The target is a putative anti-sigma regulatory factor, a serine/threonine protein kinase from Chthoniobacter.

Target sequence: MHEGSITVRLPADLREIERLNRLIRQFGELHEVPSRALYAVNLALDEVVTNIVRHGFEDPKDQEVIAQVIAKPTEVITEVSDSGRAFDPLAIPPPNLDAPLAERTLGGLGIHLVRSLMDGVDYRRADGKNVLTMRKRIR

Starting minibinder sequence: MKKKLTDEELIKEFIKELEEEGVSSKDAEILRLLLLKFIRNPKSMSRYERYKKFFEEDDDDDEEDKKFFRMLKLMFELLKAQNQ

Folding the sequences together gives this model.
């Protein structure tokens, strides 16, 4: 059986991303998540947590980010929540990949990468929390 | 040492390699976005490269995933050459 979940609570601090990546890798290996999907989940977590830390808190040291990864037989579900200010990262326009690099249209690069890596991405504001749910098919 | 490519020349070179490898359009988009991310912030690259296990070819990986990881490895090599 490949089903399982892990919940990681981390300070709103970019230095914690390496610990998060390590725990998620160990979890994915334990549950036989394919390498490609596990890489995608870790990349997405890097972008999402970075976005939350930059946009979510007046004082990051008082706040916590909660990441949950659920391994199912045919998909991996990743849910990231924070109690910061309401912010929908999916409202950021996509970058123009065809423009010269000198253009200032590279805003939103991180969330657009997440949308390309995942098979579904949804945002909601619930119970004073931002919740981003990401789905990756694995079979 | 050969002269450094500009960032635009590097992007053009990498896109040519993507076309030759024949990656899917979805994977090509992901790899182009990753290239731009690492050009903007080369220091962020080390976190992903440190987990070299993801780049080791697994006999159970399908051919598209093997192509993806080969191209990702090439990207890191090109970017390291640019950054010394």
């Amino acid at each position: 059986m490949h089903e399982g979940s892990i919940t990681v609570r981390l300070p709103a601090d970019l230095r914690e991303i390496e610990r998060l990546n390590r725990l998620i890798r160990q979890f994915g290996e334990l549950h036989e998540v394919p390498s490609r999907a596990l890489y995608a989940v870790n990349l997405a977590l890097d972008e999402v947590v970075t976005n939350i830390v930059r946009h979510g808190f007046e004082d990051p040291k008082d706040q916590e980010v909660i990441a949950q990864v659920i391994a199912k037989p045919t998909e991996v579900i990743t849910e990231v929540s924070d109690s910061g200010r309401a912010f929908d990262p999916l409202a950021i326009p996509p970058p123009n990949l065809d423009a010269p690099l000198a253009e200032r249209t590279l805003g939103g690069l991180g969330i657009h990468l997440v949308r390309s890596l995942m098979d579904g991405v949804d945002y909601r504001r619930a119970d004073g929390k931002n919740v981003l749910t990401m789905r990756k098919r694995i079979r | 040492m050969k002269k450094k490519l500009t960032d635009e020349e590097l992007i053009k070179e990498f896109i040519k390699e993507l076309e030759e490898e024949g990656v899917s359009s979805k994977d090509a988009e992901i790899l182009r976005l990753l290239l731009l991310k690492f050009i903007r912030n080369p220091k962020s690259m080390s976190r992903y490269e440190r987990y070299k296990k993801f780049f080791e070819e697994d006999d159970d990986d399908d051919e598209e995933d093997k192509k993806f990881f080969r191209m990702l490895k090439l990207m890191f090599e090109l970017l390291k050459a640019q950054n010394q």

All structures and effects on binding here come from prediction, so they are presumably reasonable guesses, but none has been measured.

Once E8->M is introduced, the binder is predicted to be neither tighter nor weaker. E8, in the binder's first helix, forms a hydrogen bond with the backbone of target L101. Methionine cannot replace that bond and finds no lasting partner, so the bond appears dispensable. The starting design remains the running best.

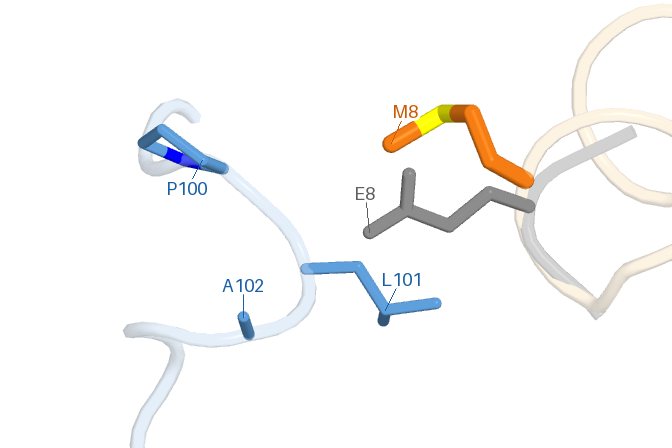
E8->M near target P100, L101 and A102, with the old side chain in gray, the new one in orange and target residues in blue. Throughout, dashed lines are the polar contacts of just the one model drawn; the text follows the consensus of the predictions, so the two can differ.

E29->N against the running best is equivalent in predicted binding. From the second helix, E29 forms hydrogen bonds with target H112 and S116. The shorter, neutral asparagine keeps only the S116 bond, suggesting that neither the charge nor the link to H112 is essential. E29 stays.

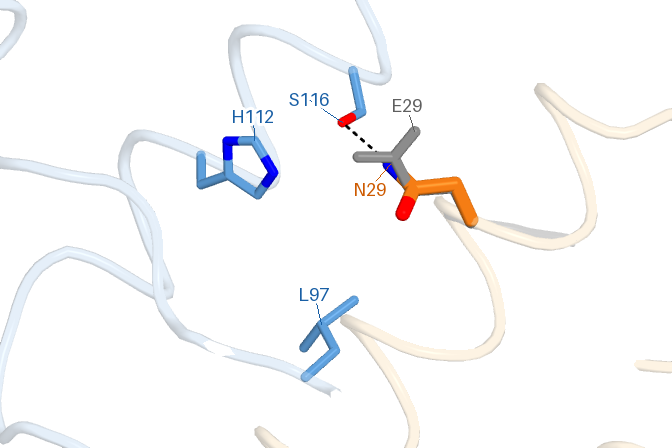
E29->N with target L97, H112 and S116.

After I11->L, the binder is expected to hold the target about as tightly as the running best does. I11, in the first helix, rests against target L101. Leucine is equally hydrophobic but branches differently, and it only grazes target R104. The L101 contact seems to contribute little, and the mutation is dropped.

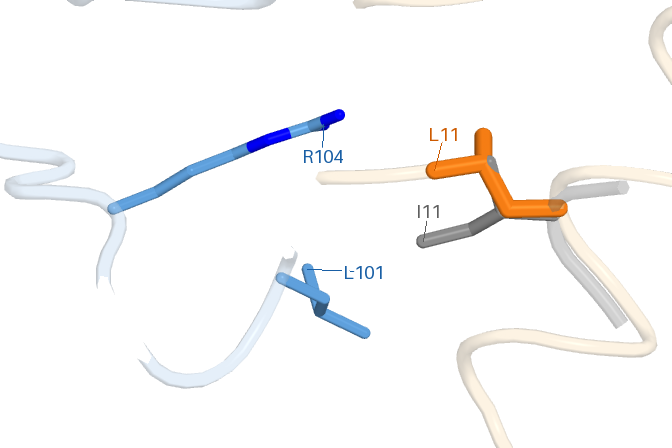
I11->L with target L101 and R104.

The design with Y51->F is computed to be neutral for binding. In the third helix, Y51 lies against target N21 and R25. Without the hydroxyl, the ring still meets N21 but trades R25 for target Y39 and N42, while binder R47 loses touch with target I17 and E18. The gains and losses may cancel, and Y51 is retained.

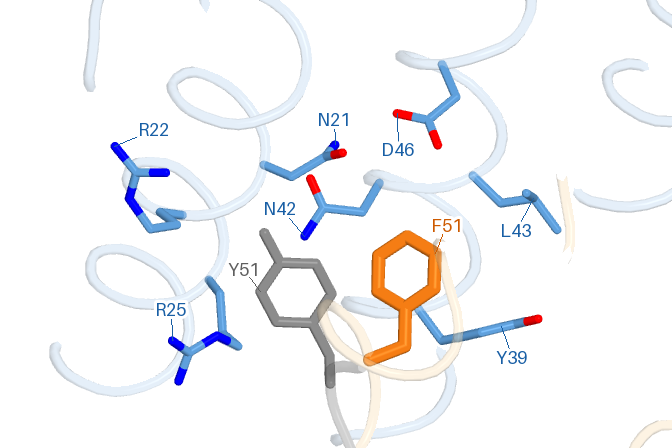
Y51->F among target N21, R22, R25, Y39, N42, L43 and D46.

The predicted consequence of L72->I is preserved binding. L72, in the fourth helix, leans on the ring of target Y39, and isoleucine does the same. Either branched hydrophobic side chain apparently covers this part of the ring well enough. The running best keeps leucine.

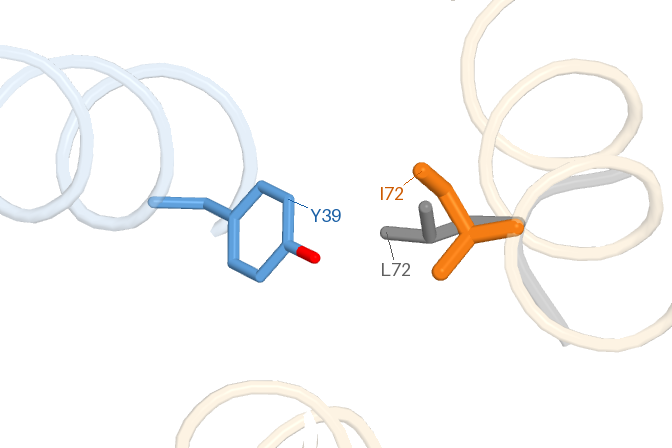
L72->I beside target Y39.

With S24->N in place, the modelled binder grows neither tighter nor weaker. Position 24 lies in a binder loop, where neither serine nor asparagine stays in contact with the target. Exchanging small polar residues here leaves the interface alone, and the mutation is not kept.

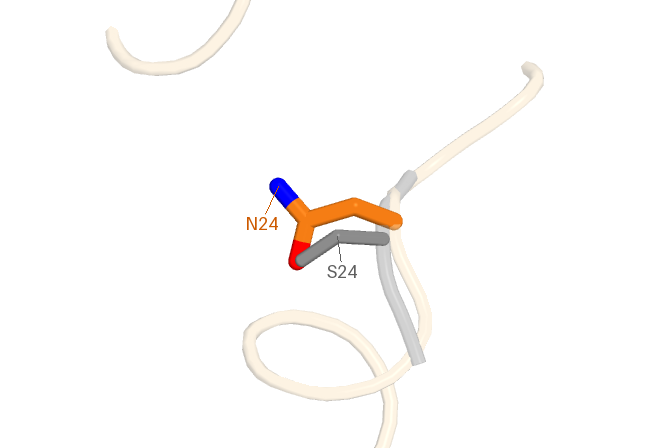
S24->N, with no target residue close enough to be drawn.

Compared with the running best, R50->K gives equivalent predicted binding. R50 reaches from the third helix to form a salt bridge with target E18. Lysine preserves both the positive charge and the bridge, so arginine's broader head group seems unnecessary. R50 stays.

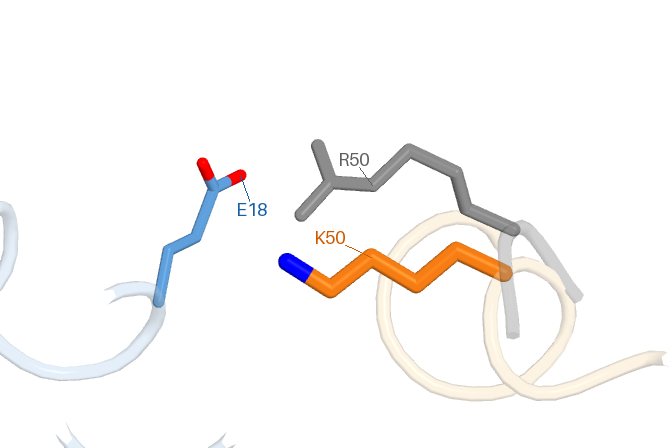
R50->K facing target E18.

After Y48->R, the binder's predicted grip is about that of the running best. Y48, in the third helix, sits against target L43 and D46 and donates a hydrogen bond to D46. Arginine might seem a natural partner for that aspartate, yet it settles on nothing in the target.

Binder R47 meanwhile moves from target I17 and E18 to a hydrogen bond with T50, binder R50 loses its bridge to E18, and binder R40 gains contact with target L109. The new contacts may offset the lost ones. The mutation is set aside.

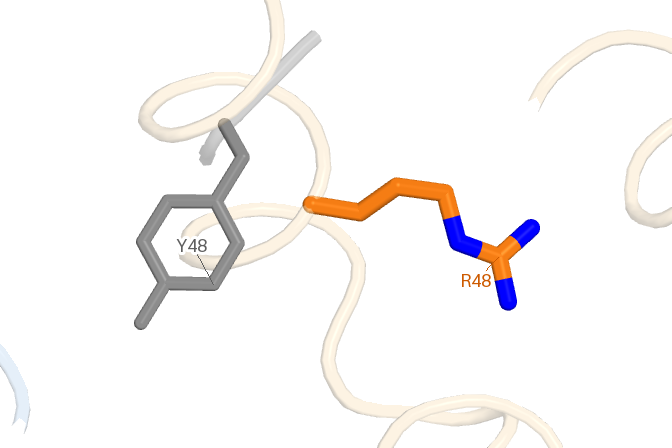
Y48->R, with the old binder laid onto the new pose and no target residue close enough to be drawn.

The prediction for K53->L is a neutral effect on binding. Although position 53 belongs to the third helix, neither lysine nor leucine engages the target consistently, so the added hydrophobic surface goes unused. Binder R47 shifts from target I17 and E18 to lie closer against D46. The starting design is still the running best.

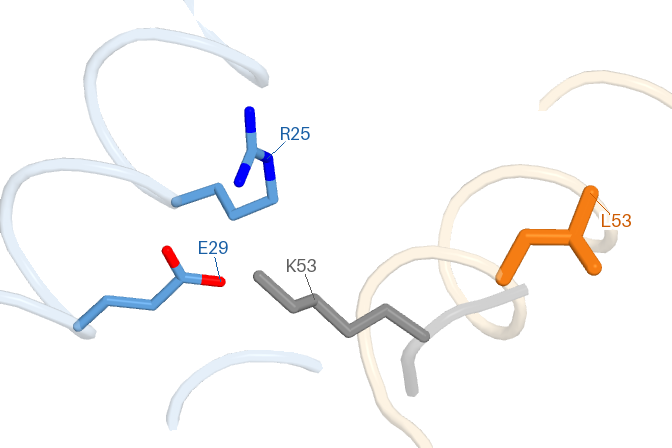
K53->L with target R25 and E29.

R40->N is expected to preserve binding. R40, in the second helix, touches target L106 and forms a hydrogen bond with its backbone. Asparagine keeps the contact but loses the bond, which therefore seems to add little. R40 is retained.

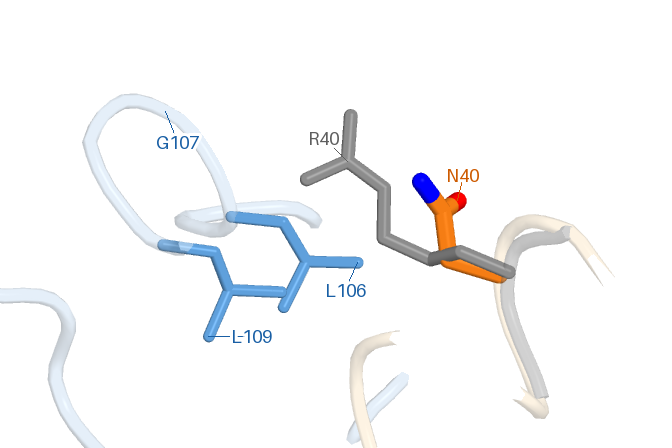
R40->N near target L106, G107 and L109.

Once K52->T is introduced, the binder becomes a tighter binder in the prediction. K52, in the third helix, has no lasting partner on the target. Threonine both nestles against target Y39 and forms a hydrogen bond with it. A compact residue with a methyl and a hydroxyl plausibly suits a tyrosine, which offers a nonpolar ring and a polar tip.

Binder F55 also gains contact with target R25, while binder E29 and L33 let go of target H112. This design becomes the running best, and T52 is carried forward.

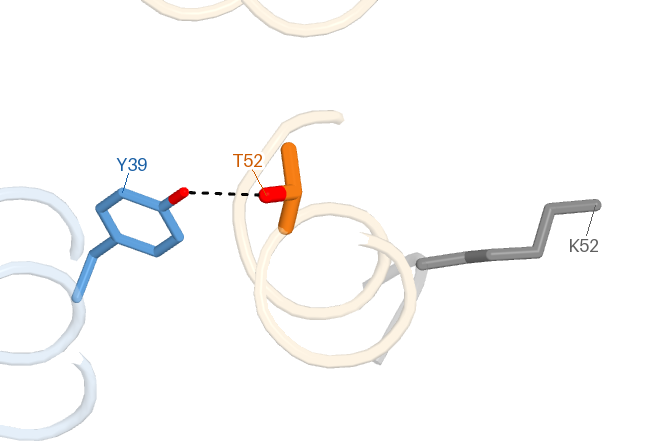
K52->T beside target Y39, with the old binder laid onto the new pose.

R32->E and the new running best are equivalent in computed binding. From the second helix, R32 lies along target L97, forms a hydrogen bond with its backbone and makes a salt bridge with target D98. Reversing the charge removes all of this, which suggests that this target loop supplies little of the hold. R32 stays.

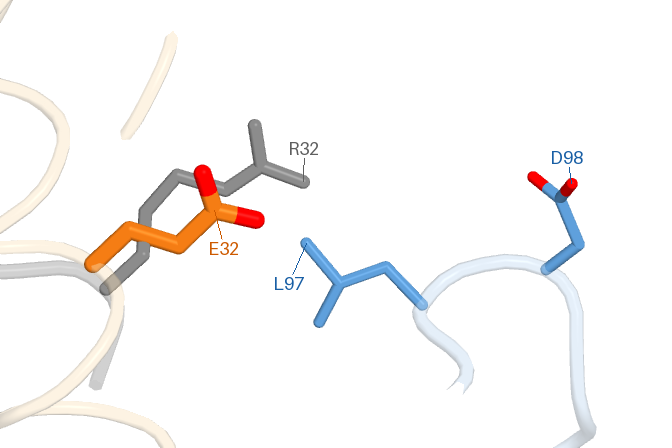
R32->E with target L97 and D98.

After I11->Y, the binder is predicted to hold on about as firmly as the running best. Where isoleucine rests against target L101, the larger tyrosine merely brushes L97 and L101. Binder D7 also loses L101, and binder Y51 loses target Y39. As with leucine, loosening the first helix's contact appears to cost little. The mutation is dropped.

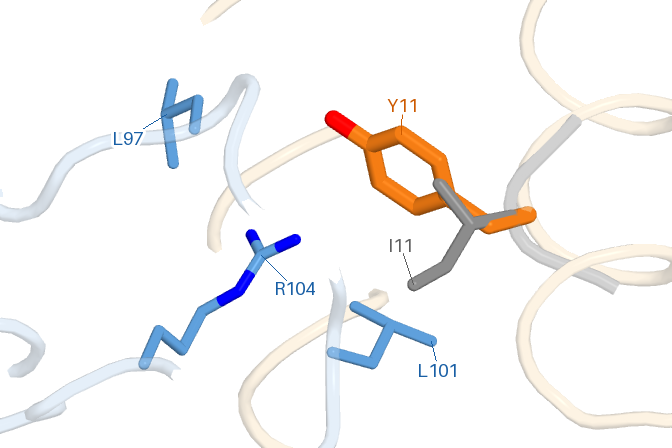
I11->Y with target L97, L101 and R104.

The design carrying F55->Y is modelled as neutral for binding. F55, in the third helix, fits among target R25, S35, L38 and Y39. Tyrosine gives up R25 but keeps the rest, probably because the aromatic ring is preserved. F55 remains.

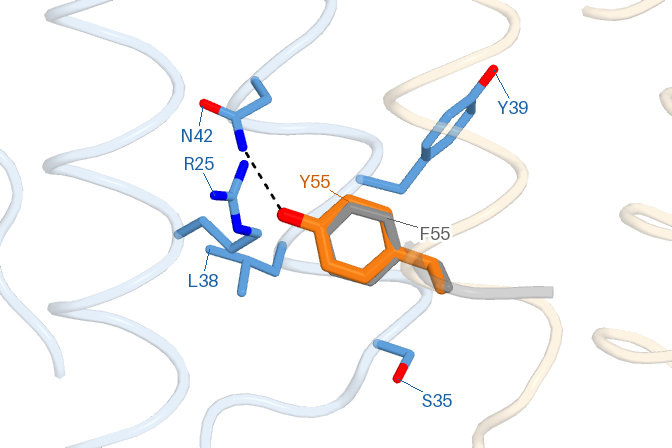
F55->Y among target R25, S35, L38, Y39 and N42.

The predicted consequence of F68->Q is greatly weakened binding. The ring of F68, in the fourth helix, lies against target R36 and Y39. Glutamine forms a hydrogen bond with R36 but no longer covers either side chain. Binder F69 also loses R36, and binder F55 loses target R25.

Binder E29 and L33 regain target H112, but that does not make up the difference. The likely lesson is that this patch needs a broad nonpolar face, for which a hydrogen bond is a poor substitute. F68 is kept.

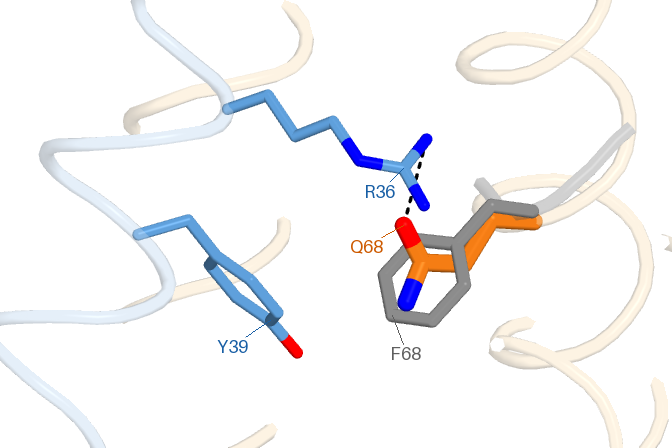
F68->Q with target R36 and Y39.

With D61->L introduced, the binder is predicted to become much tighter. Position 61 lies in the acidic loop between the third and fourth helices. Aspartate only skims target S35, and leucine only skims S35 and R36, so leucine's own contacts do not explain the gain.

The clearer change is next door, where binder D60 now settles against target S35 and forms hydrogen bonds with its side chain and backbone. Removing a charge from a crowded acidic stretch may let the loop adopt this arrangement. Binder Y51 loses contact with target Y39. This design, with T52 and L61, becomes the running best.

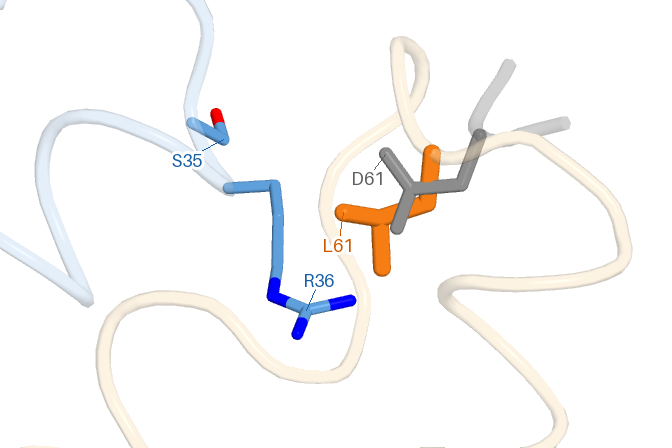
D61->L near target S35 and R36.

Against the running best, F55->S is weaker in predicted binding. Serine is too small to fill the ring's place among target R25, S35, L38 and Y39, and it only grazes S35 and Y39. Binder T52 also stops pressing against Y39, although binder Y51 returns to it. Since tyrosine is tolerated here, the loss of aromatic bulk is the probable cause. F55 stays.

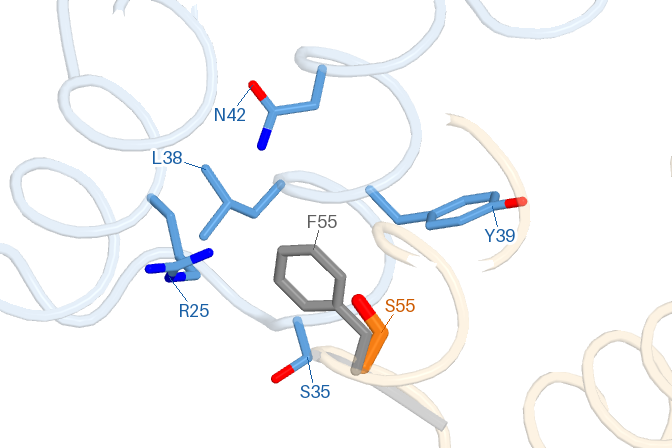
F55->S among target R25, S35, L38, Y39 and N42.

After F55->Y, now alongside L61, the binder is expected to hold on about as tightly as the running best. This time tyrosine keeps all of phenylalanine's partners and adds a hydrogen bond to target N42, while binder Y51 loses its bond to target N21. The ring again seems to matter more than the hydroxyl, and the mutation is not kept.

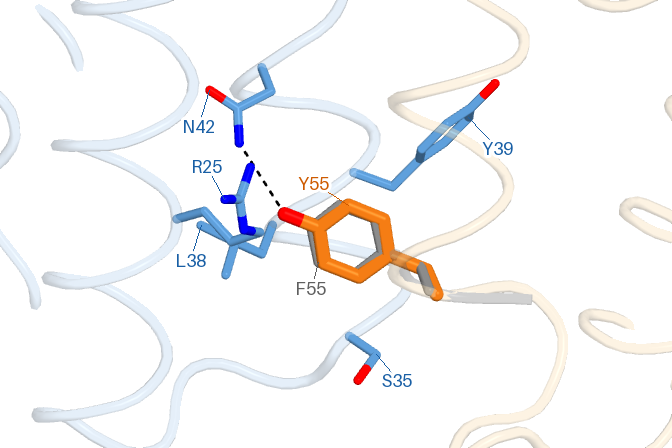
F55->Y in the binder carrying L61, with target R25, S35, L38, Y39 and N42.

The best design overall carries K52->T and D61->L. It is predicted to bind far better than the starting design, with a confidently modelled interface.

Final sequence: MKKKLTDEELIKEFIKELEEEGVSSKDAEILRLLLLKFIRNPKSMSRYERYTKFFEEDDDLDEEDKKFFRMLKLMFELLKAQNQ

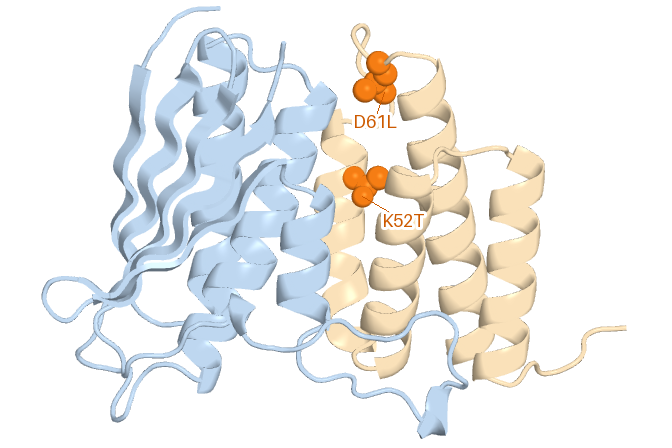
The final complex, with the target in pale blue, the binder in pale orange and the side chains that differ from the start as orange spheres.

The predictions favor a binder that closely covers target S35, R36, L38 and Y39, along with nearby R25. That means an aromatic ring at binder position 55, either phenylalanine or tyrosine, and phenylalanine over glutamine at 68. Target Y39 is further served by threonine at 52 and by leucine or isoleucine at 72. In the acidic loop, leucine is preferred to aspartate at 61, apparently because it helps binder D60 engage target S35.

The final model also sets binder I30, L33 and L34 against the hydrophobic surface formed by target L43, L97, L113 and L117. Salt bridges join binder D27 and D65 to target R36, binder K37 to target E47, and binder R47 to target D46. These binder positions go untested, as does F69, so their importance is uncertain.

The mutations tried at binder positions 8, 11, 24, 29, 32, 40, 48, 50, 51 and 53 barely move predicted binding, even when they remove hydrogen bonds or salt bridges. What the predictions warn against is replacing the rings at 55 and 68 with smaller polar side chains, even one that offers a new hydrogen bond.